# Shaping a minibinder against PhnH

How does a small protein hold on to a surface where oily side chains lie among charged groups and exposed backbone? Covering the oily parts releases water, but any polar group buried along the way needs a new partner. This is the problem posed by a site on PhnH, a phosphonate C-P lyase system protein from Alphaproteobacteria.

The target sequence is: MEMIVPPRPDAGETRDNQTFEALMWAMSRPGKVYEIAEPGLLSVAMTLVDIEMQVYCDDSALAEAISRTGACKAAADEAGYLFVAGDPMPAIRTADPGTALYPDNGATIVIAASISGGPRLQLTGPGIMTTIEASPDLPLAFWVERARRSAYPAGLDLIIVEERRVIALPRSTQVEVL

The starting binder, 72 residues long, is: REKLFSELEEFFDTLKGFFRKLAEKYGISEKELQRLLFEKMKSLFEDMKDNGIITEEEFEELMDYLKERINQ

This is the structural model for those sequences.
Amino acid sequence: MEMIVPPRPDAGETRDNQTFEALMWAMSRPGKVYEIAEPGLLSVAMTLVDIEMQVYCDDSALAEAISRTGACKAAADEAGYLFVAGDPMPAIRTADPGTALYPDNGATIVIAASISGGPRLQLTGPGIMTTIEASPDLPLAFWVERARRSAYPAGLDLIIVEERRVIALPRSTQVEVL
Amino acid sequence: REKLFSELEEFFDTLKGFFRKLAEKYGISEKELQRLLFEKMKSLFEDMKDNGIITEEEFEELMDYLKERINQ
């Protein structure tokens, strides 16, 4: 679909608009690759995180950068956003998936990982026409645990970031390891 | 039919929650938030119809549902 591009704002505004638009599209079209304005987990954090939000981060330098926004450091089981630079297993095991009554309280886990080279997945569910394949470089155990933590309508939302590329898997996305 | 709408309702709630967090940060009005969600979902339903995944009747029902849901 071709879009008419509006007049360009200044560089800072352009960066923020491009990244949050990419993240909204990624969540709306699970498994499809979208491009953010600036690379890396910090760029995504700066777009998503706001003052007084409860945020977990497994990297001390990134945690400090995030805290300068006014966000509150939180334990993995209390955070609304989890930023993972290293091993994703602690986060997927401990993040709050919400409840059937309050599924929107479920956390979003943002992971720095290659979007290719991992186990091959077949994705289905809302936002996906029929099926889409993805192979983010996360261990098989991660996908087993995500499935275990899912209980309609509750579950964990996932964003995977590799440099300027992102894919998202909201809790509604069904994952089959091929 | 009821399963399709149930799954889409869960998805709407997910997107709405995610979009609202962003809207609060960037000072985006509730009306603009509704427009953004509407556009993303309408585009999906159009693609599904054009590819034969849903019928024209199902498309109209989904569009009516979307309008009701978003404007609440």

All structures and binding effects here, however plausible, are predictions and not measurements. Each variant is built on the best design so far, called the reference, and compared with it. The replacements are always in the binder.

## Phenylalanine 19 to methionine, serine 43 to tyrosine

Phe19, in the binder's first helix, rests against target Met24. Ser43, in the second, hydrogen-bonds to target Arg29. Do these replacements make a better or a worse predicted binder?

A far worse one, with no reliable docking arrangement. Methionine may cover Met24 less well, or tyrosine may crowd Arg29, but without a structure the cause stays open.

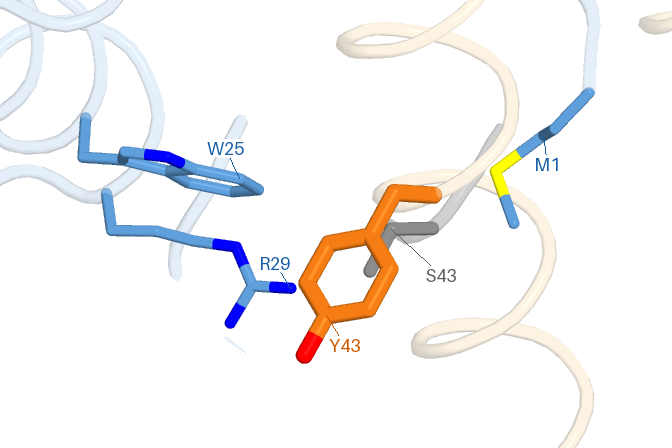
Serine 43 to tyrosine near target Met1, Trp25 and Arg29, with the old side chain gray, the new one orange and target residues blue. The close-ups each come from a single predicted structure, whose polar contacts are dashed; the discussion ignores those that don't recur across predictions.

## Phenylalanine 11 to histidine, serine 43 to aspartate

Phe11, in the first helix, lies against target Ser28, Pro126, Gly127 and Pro170, while Ser43 has its hydrogen bond to Arg29. Should this variant be expected to gain binding?

Yes, it gains predicted binding and becomes the reference. His11 gives up Pro170 but keeps the other neighbors and hydrogen-bonds to the Ser28 backbone. Asp43 touches target Trp25 and forms a salt bridge with Arg29. Both seem to supply a well-placed polar partner, though their shares cannot be separated.

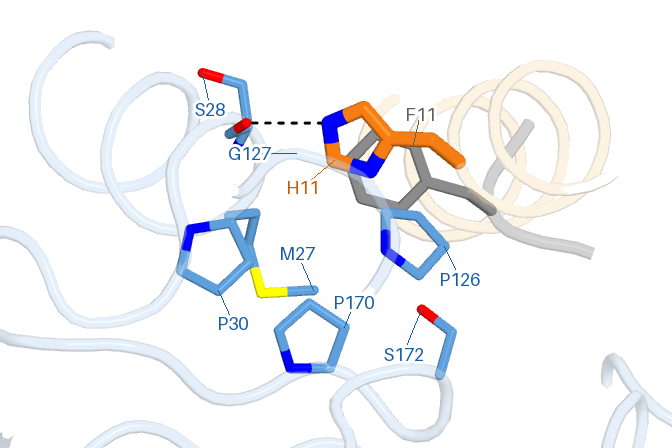
Phenylalanine 11 to histidine among target Met27, Ser28, Pro30, Pro126, Gly127, Pro170 and Ser172.

## Histidine 11 to phenylalanine, phenylalanine 18 to serine

His11 bonds to the target's Ser28 backbone. Further along the helix, Phe18 nestles among target Leu23, Met27, Leu48 and Ile159. Is this variant predicted to bind worse than the reference?

Yes, far worse, and it finds no dependable placement. The starting design docks with Phe11, so suspicion falls mainly on Ser18, which is probably too small and polar for that oily hollow.

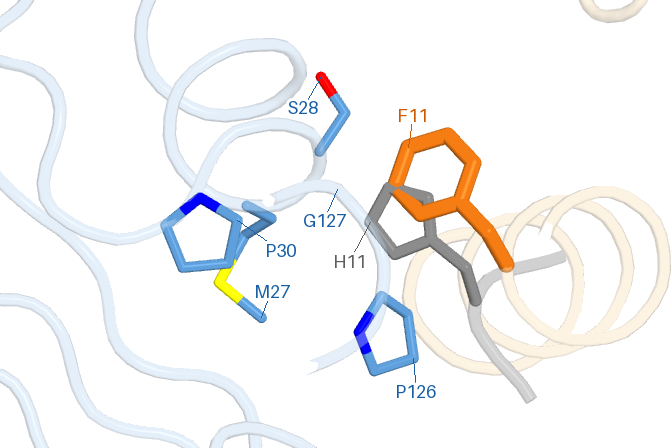
Histidine 11 to phenylalanine beside target Met27, Ser28, Pro30, Pro126 and Gly127.

## Leucine 22 to asparagine, lysine 25 to serine

Late in the first helix, Leu22 touches target Phe20, Met24 and Leu48, and Lys25 hydrogen-bonds to the backbone of target Met46, Thr47 and Val49. Is predicted binding preserved?

No, it is greatly reduced. Asn22 bonds to target Tyr81 but leaves Met24, while Ser25 trades lysine's backbone bonds for a bond to the Leu48 backbone. The new links probably cannot repay the loss of leucine's oily surface and lysine's reach.

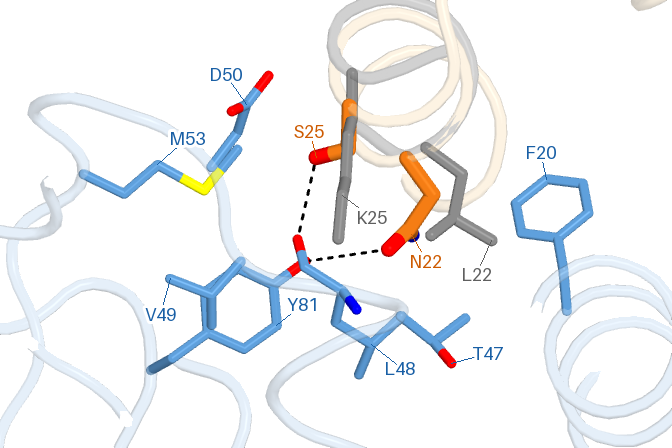
Leucine 22 to asparagine and lysine 25 to serine near target Phe20, Thr47, Leu48, Val49, Asp50 and Tyr81.

## Histidine 11 to leucine, phenylalanine 19 to isoleucine

His11 meets target Ser28, Pro126 and Gly127, and Phe19 covers target Met24. With only these differences, would modelled binding remain the same?

No, it would fall sharply. Ile19 still reaches Met24, but Leu11 loses Gly127 and cannot make histidine's hydrogen bond to Ser28. Branched side chains may fit these spots less well than flat rings, though either replacement could be responsible.

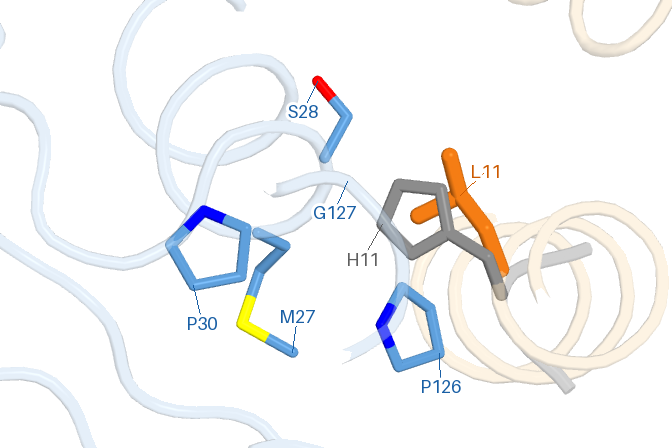
Histidine 11 to leucine beside target Met27, Ser28, Pro30, Pro126 and Gly127.

## Glutamate 7 to aspartate, isoleucine 28 to methionine

Glu7, early in the first helix, grazes target Gly125 and Pro126. Ile28, in the loop after that helix, leans on target Phe20. Is the predicted result a better binder or a worse one?

Neither; it stays comparable, and the reference stands. Asp7 only brushes Pro126, and Met28 keeps the Phe20 contact. Each replacement conserves its chemical character, which likely explains the tolerance.

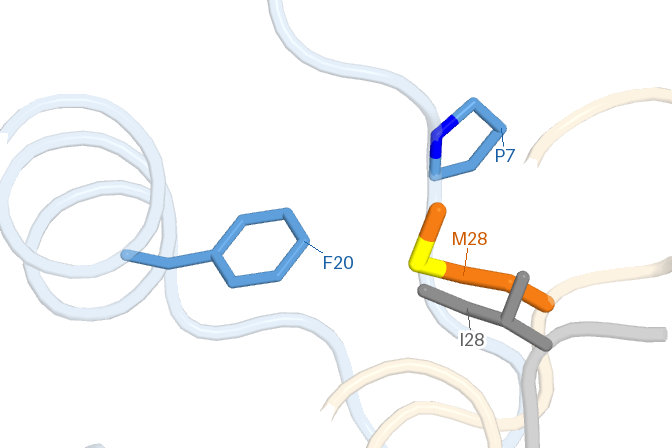
Isoleucine 28 to methionine near target Pro7 and Phe20.

## Glutamate 7 to lysine, phenylalanine 18 to tyrosine

Glu7 skims the target's Gly125 and Pro126, while Phe18 fills the hydrophobic hollow. Do the predictions count this as a gain of binding?

No, as a large loss. Lys7 hardly meets the target. Tyr18 keeps target Met27 and reaches Asp157, but loses Leu23, Leu48 and Ile159. Its hydroxyl probably pushes the ring out of its seat, although the charge reversal at position 7 may also matter.

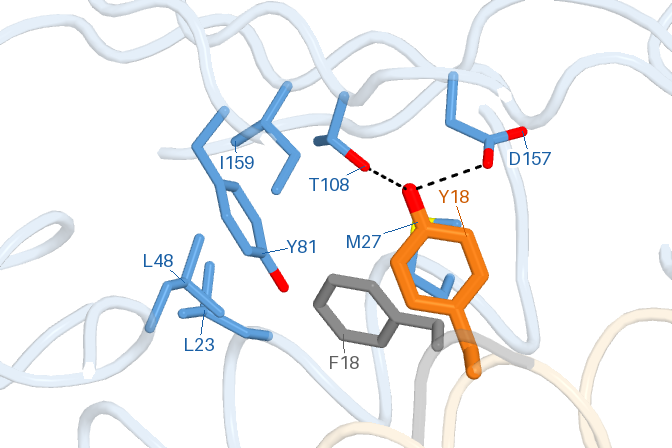
Phenylalanine 18 to tyrosine among target Leu23, Met27, Leu48, Tyr81, Thr108, Asp157 and Ile159.

## Aspartate 43 to glutamine, asparagine 51 to valine

In the second helix, Asp43 pairs with target Arg29 and Asn51 touches target Met129. Is modelled binding worse than the reference's?

Yes, much worse. Val51 still meets Met129, and Gln43 still touches target Trp25, but its links to Arg29 are gone. Losing the negative charge is the likeliest explanation, though it is not tested alone.

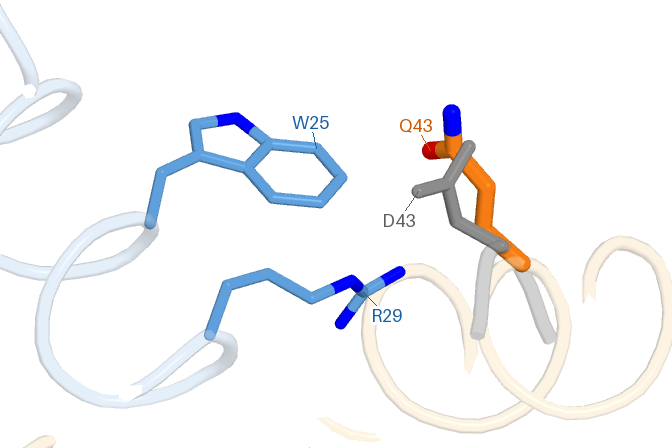
Aspartate 43 to glutamine beside target Trp25 and Arg29.

## Glutamate 7 to lysine, leucine 15 to lysine

Glu7 sits at the fringe of the interface, whereas Leu15, midway along the same helix, presses against target Met27 and Ser28. Is binding expected to be preserved?

No, it drops steeply. Neither lysine holds a lasting target contact, and binder His11 loses its bond to Ser28. A charge at position 15 probably resists burial and unsettles its neighbors, but Lys7 cannot be cleared of blame.

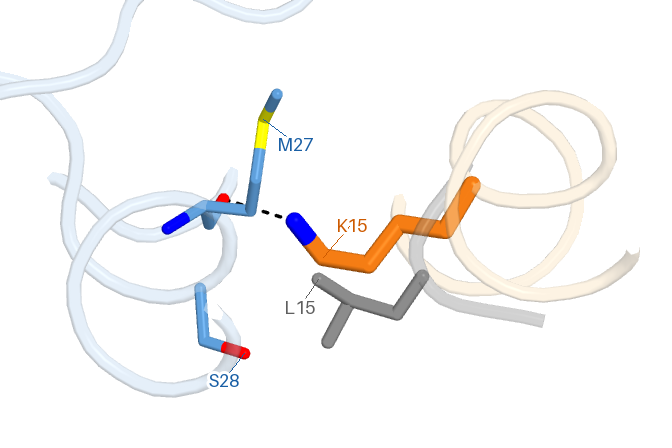
Leucine 15 to lysine beside target Met27 and Ser28.

## Glutamate 7 to asparagine, glycine 27 to methionine

Glu7 has only its glancing contact with target Gly125 and Pro126, and the binder's loop residue Gly27 has no steady partner on the target. Would predicted binding remain the same?

Yes, about the same, so the reference is unchanged. Asn7 settles against Pro126, while the binder's new Met27 stays clear of the target. Apparently too little surface is added to matter.

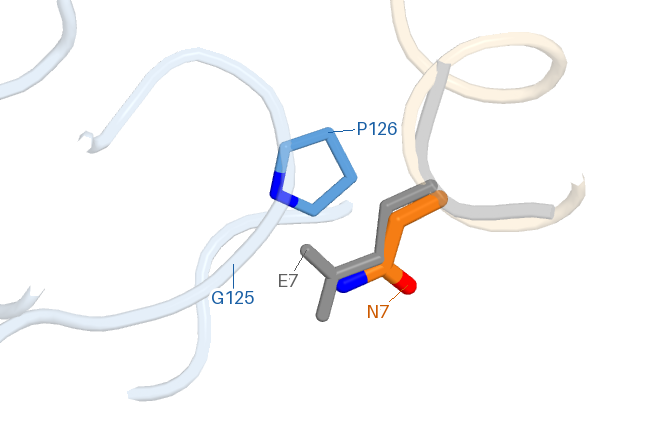
Glutamate 7 to asparagine beside target Gly125 and Pro126.

## Glutamate 7 to tyrosine, leucine 44 to tyrosine

Glu7 lies at the edge of the target loop containing Gly125 and Pro126. Leu44, in the second helix, touches Gly127 of that loop and target Arg29. Does this pair make a better or a worse binder in the model?

A better one, and it becomes the reference. Tyr7 lies against Gly125 and Pro126, while Tyr44 contacts target Gly127 and Ile128 and hydrogen-bonds to their backbone. Broad rings plausibly suit a loop whose glycines leave the main chain exposed, and either tyrosine may carry the gain.

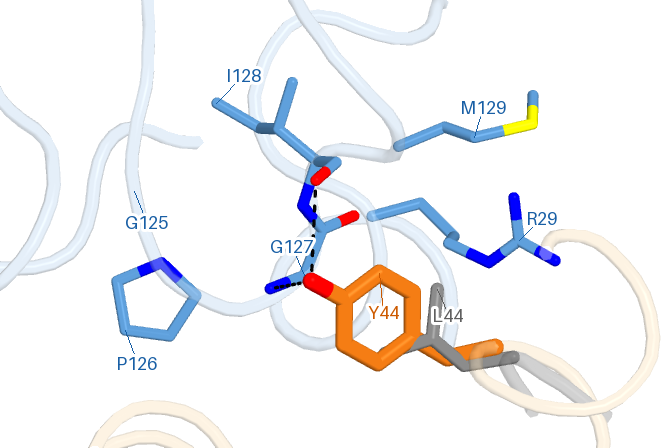
Leucine 44 to tyrosine near target Arg29 and the loop from Gly125 to Met129.

## Glutamate 32 to valine, aspartate 47 to tyrosine

Both residues belong to the second helix. Glu32 makes no regular target contact, while Asp47 now forms a salt bridge with target Arg29. Should a gain of binding be expected?

No, predicted binding falls heavily, and no trustworthy complex emerges. Exchanging the acid beside Arg29 for a bulky ring is a plausible cause, though valine might also weaken the binder's helix.

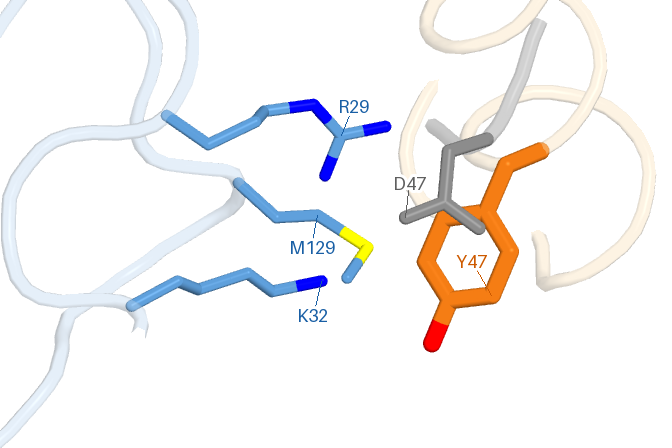
Aspartate 47 to tyrosine, laid onto the earlier design's pose, near target Arg29, Lys32 and Met129.

## Leucine 22 to glutamine, aspartate 47 to isoleucine

Leu22 sits against target Phe20 and Leu48, and Asp47 pairs with target Arg29. Is this variant computed to bind worse than the reference?

Yes, far worse. Gln22 hydrogen-bonds to target Tyr81 and the Leu48 backbone, but binder Phe18 slips away from Leu23 and Leu48. Ile47 touches target Met129 and cannot form the salt bridge. Disturbed hydrophobic packing and a lost charge pair probably outweigh the added bonds.

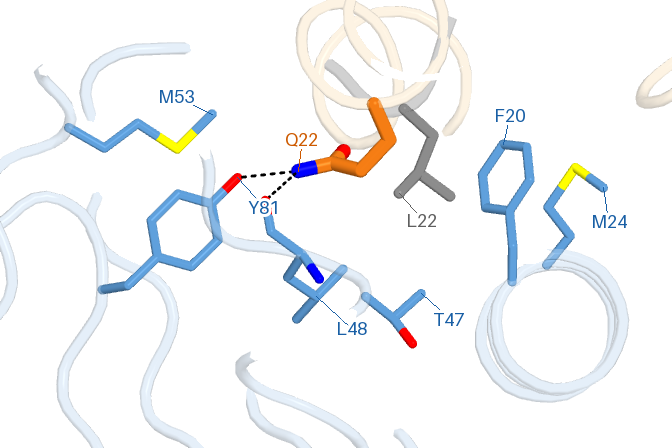
Leucine 22 to glutamine among target Phe20, Met24, Thr47, Leu48, Met53 and Tyr81.

## Arginine 1 to serine, tyrosine 44 to tryptophan

Arg1, at the binder's tip, has no stable target contact. Tyr44 bonds to the backbone of target Gly127 and Ile128. Is predicted binding preserved?

Preserved and improved, making this the new reference. Trp44 keeps the Ile128 backbone bond and spreads across target Arg29, Pro126, Gly127 and Ile128. Since Ser1 also stays off the target, the larger ring, with its own hydrogen-bond donor, is the likelier source of the gain.

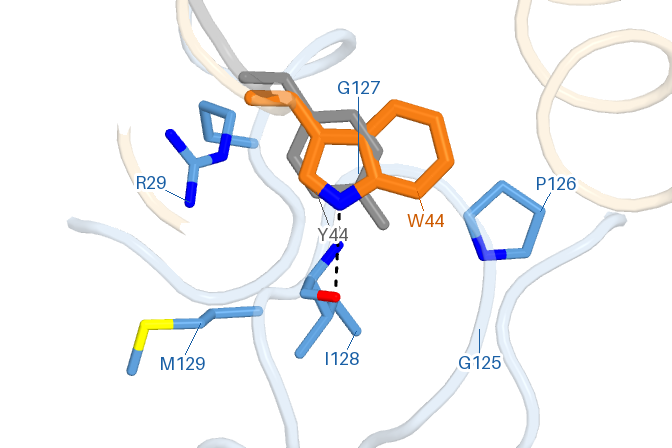
Tyrosine 44 to tryptophan near target Arg29 and the loop from Gly125 to Met129.

## Lysine 40 to tryptophan, tryptophan 44 to isoleucine

Lys40 stretches over target Met24, Trp25 and Ser28. One helical turn away, Trp44 spans target Arg29 and the Pro126 loop. Would computed binding remain the same?

No, it would decrease greatly. Trp40 reaches target Ile4 but leaves Ser28. Ile44 retains only Arg29 and Gly127, with no backbone bond. The smaller side chain probably covers the loop poorly, and the bulk at position 40 may add to the loss.

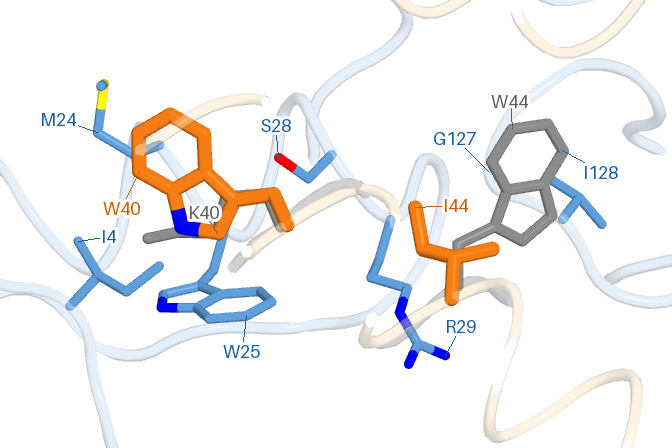
Lysine 40 to tryptophan and tryptophan 44 to isoleucine near target Ile4, Met24, Trp25, Ser28, Arg29, Gly127 and Ile128.

## What this target asks of a binder

The best design carries Ser1, Tyr7, His11, Asp43 and Trp44, and is predicted to bind far better than the start, with a confidently modelled interface.

Its sequence is: SEKLFSYLEEHFDTLKGFFRKLAEKYGISEKELQRLLFEKMKDWFEDMKDNGIITEEEFEELMDYLKERINQ

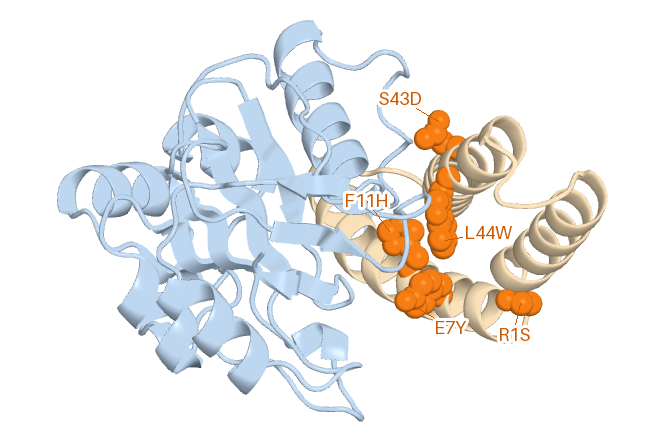
The final complex, with the target pale blue, the binder pale orange and side chains that differ from the start as orange spheres.

The predictions favor a hydrophobic stripe of Leu15, Phe18, Phe19 and Leu22 on the binder's first helix, facing target Phe20, Leu23, Met24, Met27, Leu48 and Ile159. Around it, they favor side chains that reach exposed target backbone: His11 at Ser28, Lys25 at Met46, Thr47 and Val49, and Trp44 at Ile128. Rings at binder positions 7 and 44 appear to suit the target's Pro126 loop, and aspartates at 43 and 47 complement target Arg29.

Because the replacements come in pairs, each individual preference is an inference. Still, the predictions argue against polar or charged groups in the stripe, even where they find new hydrogen bonds, against removing the acids beside Arg29, and against giving up the rings at 11 and 44. Binder loop positions 27 and 28 look more forgiving, as both accept methionine.